User: How can a nanobody grip a site that mixes greasy tryptophan, methionine and isoleucine side chains with charges of both signs? The target is a pyridoxamine 5'-phosphate oxidase N-terminal domain-containing protein from a Candidatus Bathyarchaeota archaeon.

Target: MSFCVCTKMVKLDDKIREAFSSQRTIPMATVNKEGIPNVIYVGMWWWEDEETLCVINNYLRKTLKNIHDNGWASFVCWGKNGSFQIKCKAEDITEGPVYEKGHKIATDREKPFPGRSVIACKVVELYQGSGGEGAGDRIL

Starting nanobody: EVQLVESGGGLVQAGGSLRLSCVASGIDISIFSMAWYRQPPGNERDWVATIQQGGTFYADSVKGRFTVSRDNAKNTLYLQMNSLEPEDTATYYCWDQFNQIWGQGTLVTVSS

A model of the two together, with the target as the first chain:
């Protein structure tokens, strides 16, 4: 099934991507079709490029269902390297090079994780996080 | 057990170049997210550069002058530092994002 992307993607500067990467875990928010939110911490993720945040699906359940239903995900980071929020359109990847990278990260460990799929989250909006009068403002 | 060991630090004149190494054991750096940080004397540890599956990214202060790379056969992370400035004086650390492990650091001193 082809994925049609009609939403303009945004490219994140190195410093913004590192603000997320400097954290051990990041919160990931999704929503079901009734508008009820779900939030989890994700600990196995990486930047695939300037606009794509990839999350390894080891044990996702409600989050995975929400991604399949509407594809919306949001992430935040908070720390001395910066505070930002992104909103993303996400796709569940079960084969191909991105999947293989995520699967290897999950399984190439002393205590392996399943690495069932990779959620590829394309950034569509960037917001300023906490820290003053500009908190919540759209940056891109 | 994961271990990271930095080397290659030393005294260099402004405008010079230096290459730092970080030898890893207990992880396969070809698939793990790795970074360089630095701690200037009397200051906090600052991010310098990151290498991960999707490529490399750099702090604004070093972009164009520093290059992070890795040699998968040697399981070694590198930081090539060119056009060094006195403000680059710091202890440089390598860091593994997935395991949150630091090396012991290597001191770089850039003289005027």
């Amino acid at each position: 099934m082809s994925f049609c992307v009609c939403t303009k993607m945004v490219k994140l500067d190195d410093k913004i991507r590192e603000a997320f990467s400097s954290q051990r875990t990041i919160p990931m928010a999704t929503v079901n079709k009734e508008g009820i939110p779900n939030v989890i911490y994700v600990g196995m993720w990486w930047w695939e490029d300037e606009e794509t945040l990839c999350v390894i699906n080891n044990y996702l359940r409600k989050t995975l269902k929400n991604i399949h239903d509407n594809g919306w995900a949001s992430f935040v980071c908070w720390g001395k390297n910066g505070s930002f929020q992104i909103k993303c359109k996400a796709e569940d990847i079960t084969e191909g090079p991105v999947y293989e990278k995520g699967h290897k990260i999950a399984t190439d460990r002393e205590k392996p994780f399943p690495g069932r799929s990779v959620i590829a989250c394309k950034v569509v909006e960037l917001y300023q996080g906490s820290g003053g009068e500009g908190a919540g403002d759209r940056i891109l | 057990e994961v271990q990271l060991v930095e080397s290659g630090g030393g005294l260099v004149q402004a405008g010079g170049s230096l290459r730092l190494s970080c030898v890893a054991s207990g992880i396969d750096i070809s698939i793990f997210s790795m970074a360089w940080y630095r701690q200037p004397p009397g200051n906090e540890r600052d991010w310098v550069a990151t290498i991960q599956q999707g490529g490399t990214f750099y702090a604004d202060s070093v972009k164009g002058r520093f290059t992070v790379s890795r040699d998968n056969a040697k399981n070694t992370l590198y930081l090539q530092m060119n056009s060094l400035e006195p403000e680059d004086t710091a202890t440089y650390y390598c860091w593994d994002q997935f395991n949150q492990i630091w090396g012991q650091g290597t001191l770089v001193t850039v003289s005027s």

Advisor: It has to cover nonpolar surface without leaving buried charges unpaired. All structures and binding changes here are computed by a model, not measured. Each trial is compared with the working design, the best so far. Numbering is sequential along each chain, with no antibody scheme.

User: What does F57->H do in the binder's CDR2?

Advisor: It is predicted to diminish binding, so F57 stays. Histidine is more polar, but neither version has a reliable docking position, so contacts cannot explain the result.

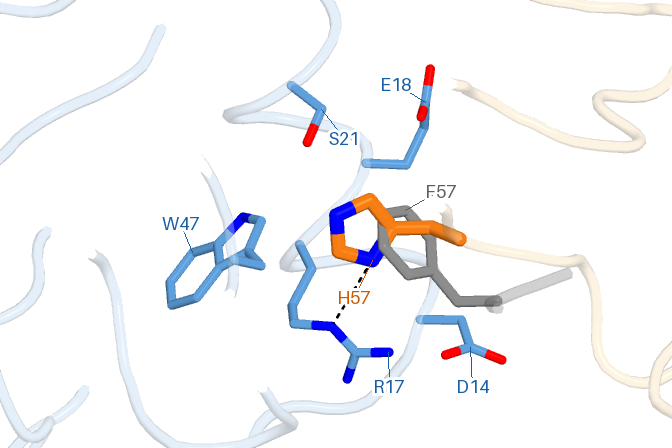
F57->H with target R17, E18 and W47, showing the old side chain in gray, the new in orange and target residues in blue. Here and below, any dashes link polar atoms that lie close in one sampled model; a bond that most other predictions lack is treated as absent in the text.

User: And I31->M + F57->H + Y58->F?

Advisor: This set is predicted to destabilize the complex and is dropped. The binder's placement remains uncertain, leaving no structural explanation.

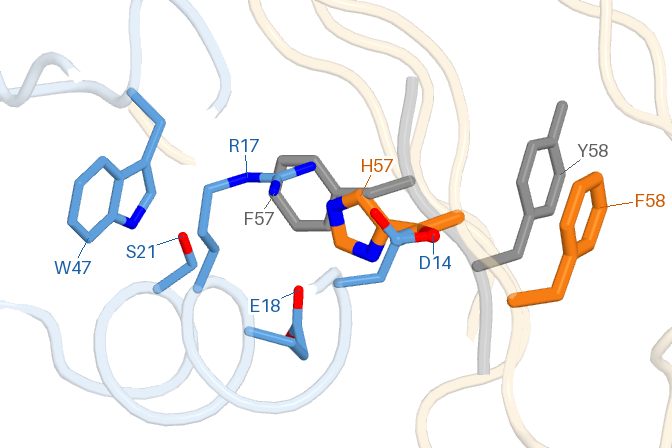
F57->H + Y58->F with target D14, R17 and W47.

User: What about I31->L + F32->I in CDR1?

Advisor: The pair is predicted to boost binding greatly and enters the working design. A defined interface emerges, with binder L31 against target K104 and I105, while binder I32 makes no consistent contact. Leucine plausibly suits the isoleucine and the lysine's hydrocarbon stem on this helix, but removing the phenylalanine could matter too.

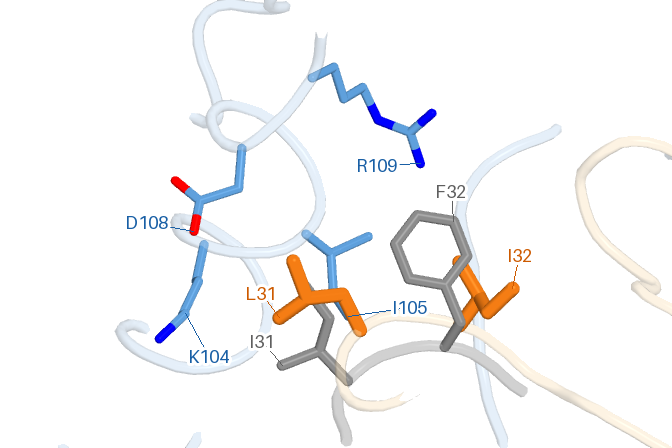
I31->L + F32->I with target K104 and I105.

User: How does Q52->F + Q53->Y fare in CDR2?

Advisor: It is predicted to destabilize the complex severely. Binder Q52 rests on target W46 and W47 and hydrogen-bonds to the latter's backbone, while binder Q53 meets target W46 and K101. With two rings there, docking becomes unreliable. Phenylalanine cannot make that hydrogen bond, and the added bulk may not fit.

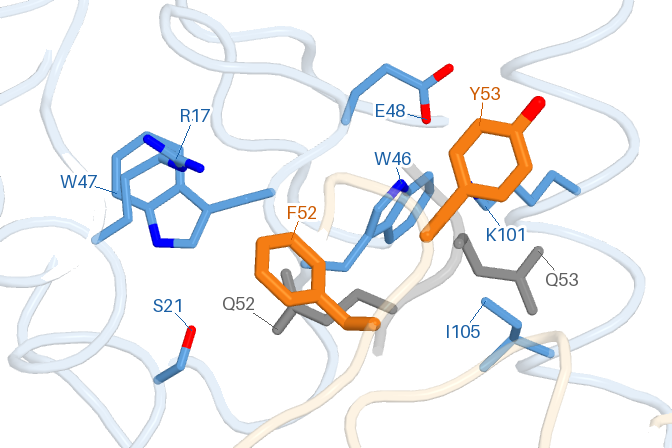
Q52->F + Q53->Y with target W46, W47 and K101.

User: And Q53->M alone?

Advisor: Binding is predicted to diminish sharply. Methionine retains target W46 and K101 and adds I105. Elsewhere, binder W47 and Q97 gain contacts with target K15 and S21 respectively, but binder Q52 loses target W46. That loss may outweigh the gains.

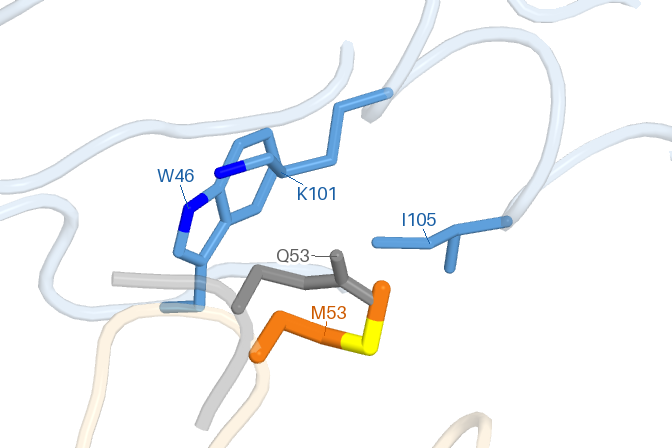
Q53->M with target W46, K101 and I105.

User: What happens with L31->V + T50->Y + F57->I?

Advisor: These replacements are predicted to destabilize the complex greatly, and no clear binding mode survives. Valine shortens the side chain facing target K104 and I105, isoleucine replaces the ring lying against target R17, E18 and W47, and tyrosine enlarges a position that has no regular contact. Any could be responsible.

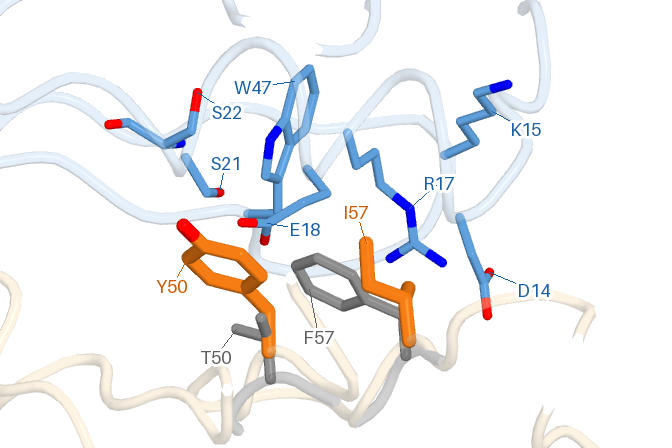
T50->Y + F57->I laid onto the earlier design's pose, with target R17, E18 and W47.

User: How about L31->M + Q52->N?

Advisor: This is predicted to diminish binding steeply, with docking again uncertain. Asparagine keeps the amide but may be too short to reach the backbone of target W47, and flexible methionine may fit target K104 and I105 less snugly.

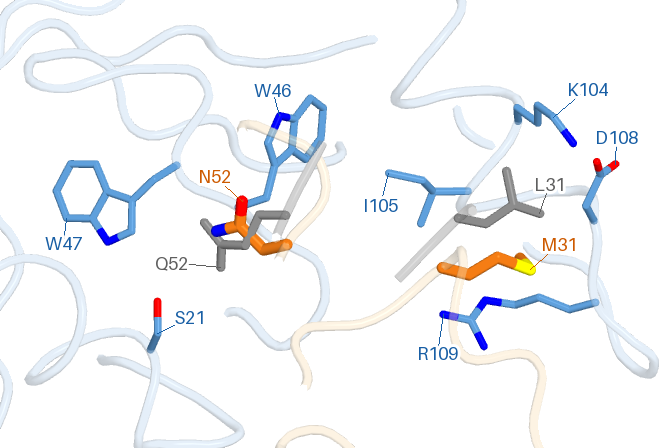
L31->M + Q52->N with target W46, W47, K104 and I105.

User: And T50->F + F57->M + F98->L?

Advisor: The trio is predicted to destabilize the complex strongly. It adds a ring at binder position 50 while removing those against target W47 and, in CDR3, target M44. The variant has no dependable placement, perhaps because aliphatic chains substitute poorly for flat rings.

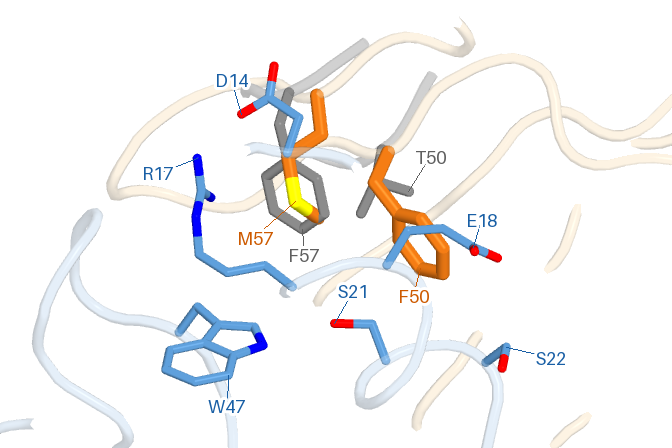
T50->F + F57->M with target R17, E18 and W47.

User: What does L31->F + F98->Q + Q100->H do?

Advisor: It is predicted to diminish binding greatly. Binder F31 still meets target K104 and I105, and binder H100 turns a glancing contact with target R24 into packing and a hydrogen bond to its backbone. However, binder Q98 only grazes target G43, M44, I105 and R109, whereas phenylalanine sits against M44. Losing that nonpolar contact is one plausible cause.

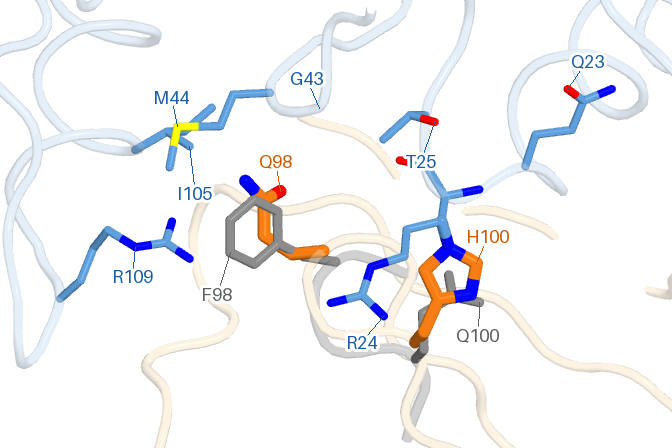
F98->Q + Q100->H with target R24, M44 and R109.

User: And L31->P + G54->K + F57->M?

Advisor: Together they are predicted to destabilize the complex badly, leaving no trustworthy pose. The binder gives up the packing side chains L31 and F57, and lysine may crowd the spot where glycine skims target W47 and E48.

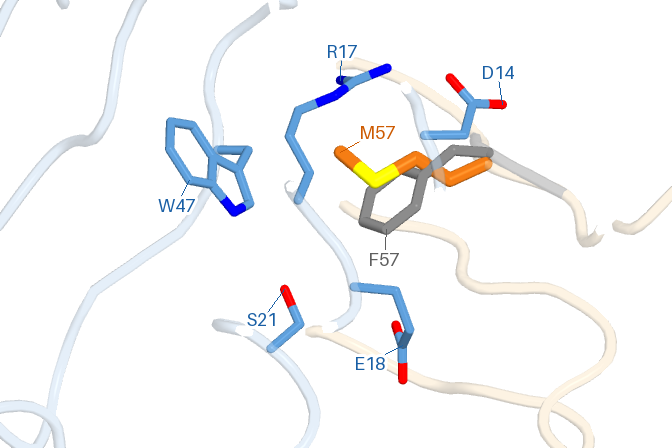
F57->M laid onto the earlier design's pose, with target R17, E18 and W47.

User: What about T50->P + G54->Q + F57->Y?

Advisor: Binding is predicted to diminish heavily, and the new contacts are unresolved. Tyrosine preserves the ring that meets target R17, E18 and W47, but adds a hydroxyl. Introducing proline and removing glycine could also distort CDR2.

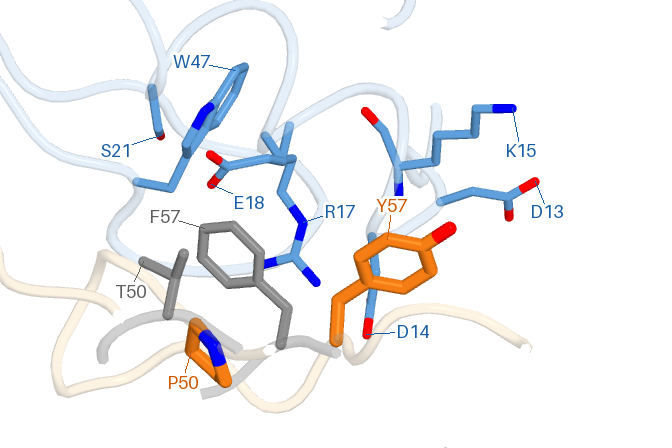
T50->P + F57->Y laid onto the earlier design's pose, with target D14, E18 and W47.

User: How does S33->T + Q53->A + G54->A fare?

Advisor: It is predicted to stabilize the complex, and all three replacements carry forward. Binder T33 brushes target W45 and W46, where serine has no lasting contact. Neither alanine touches the target consistently here, so position 53 gives up target W46 and K101, and position 54 its faint contacts. The contacts do not readily explain the gain, though small side chains may help the loop settle.

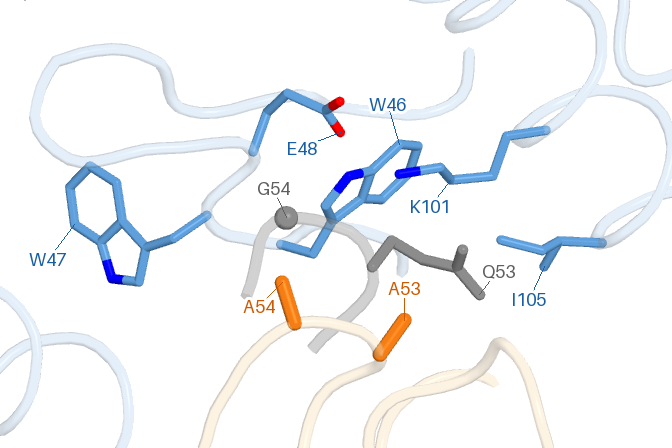
Q53->A + G54->A with target W46, E48 and K101.

User: And D28->P in CDR1?

Advisor: This is predicted to boost binding and joins the working design. Binder D28 puts a negative charge near target D108, whereas proline rests against that residue. Relief of repulsion is a likely reason, and a stiffer loop may contribute.

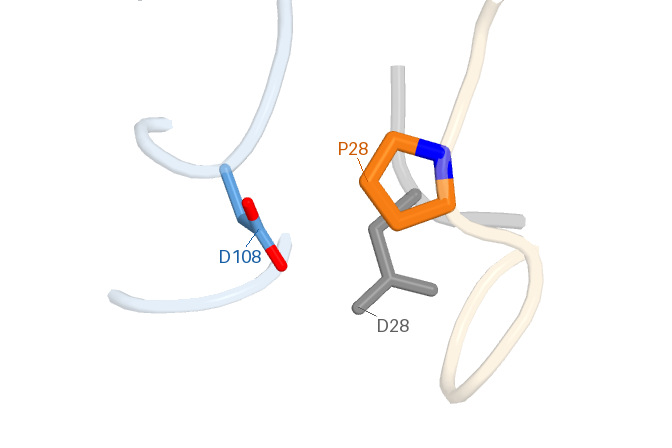
D28->P with target D108.

User: What does F98->H do?

Advisor: On its own it is predicted to destabilize the complex greatly. In the working design, binder F98 now nestles among target R24, M44, R109 and F113, and its backbone hydrogen-bonds to R24. Histidine keeps only M44, suggesting that this patch prefers a larger, less polar ring.

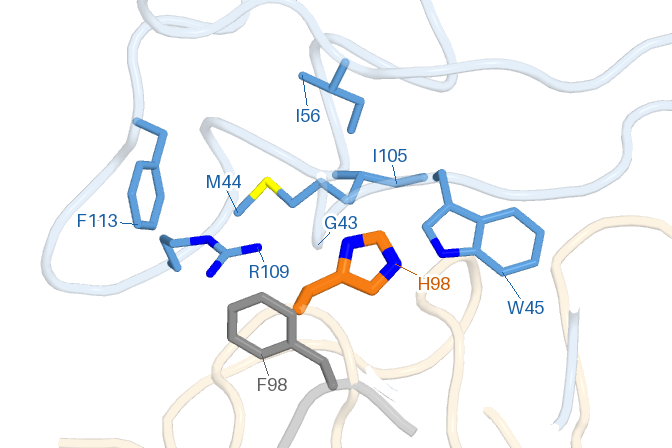
F98->H with target M44, R109 and F113.

User: And T50->E + Y58->R?

Advisor: The pair is predicted to diminish binding drastically, with no credible docking. Binder T50 lightly touches target E18, so glutamate there may be repelled. Binder Y58 hydrogen-bonds to target D14 through its own backbone, which arginine might shift.

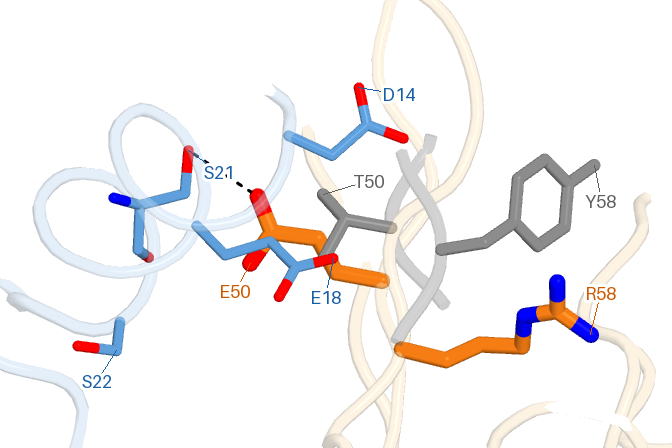
T50->E + Y58->R with target D14 and E18.

User: Which design comes out best overall?

Advisor: The one carrying D28->P + I31->L + F32->I + S33->T + Q53->A + G54->A. It is predicted to bind far better than the start, through a confidently modelled interface.

Final nanobody: EVQLVESGGGLVQAGGSLRLSCVASGIPISLITMAWYRQPPGNERDWVATIQAAGTFYADSVKGRFTVSRDNAKNTLYLQMNSLEPEDTATYYCWDQFNQIWGQGTLVTVSS

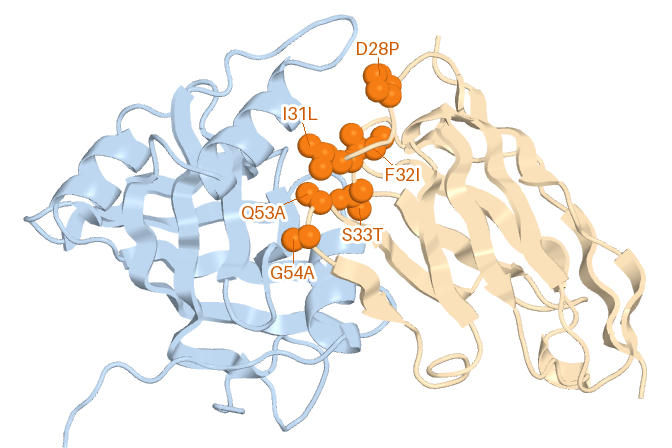
The final complex, with the target pale blue, the binder pale orange and side chains that differ from the start as orange spheres.

User: So what does this target want from a binder?

Advisor: The predictions favor phenylalanine at binder position 98, against target R24, M44, R109 and F113, and an uncharged residue such as proline at binder 28, beside target D108. They also favor binder L31 on the target's K101, K104 and I105 helix, binder F57 against target D14, R17 and W47, and binder Q52's amide hydrogen-bonding to target S21 and the W47 backbone, though this evidence comes mostly from combined replacements. Small residues appear to suit binder 53 and 54, whose alanines reach target W46, K101 and E48 in the final model. Binder framework residues E44 and K63, never varied, form salt bridges with target K80 and D14.

The predictions argue against added bulk at binder 50 and 52 to 54, polar side chains at 98, and acidic residues facing the target's own carboxylates.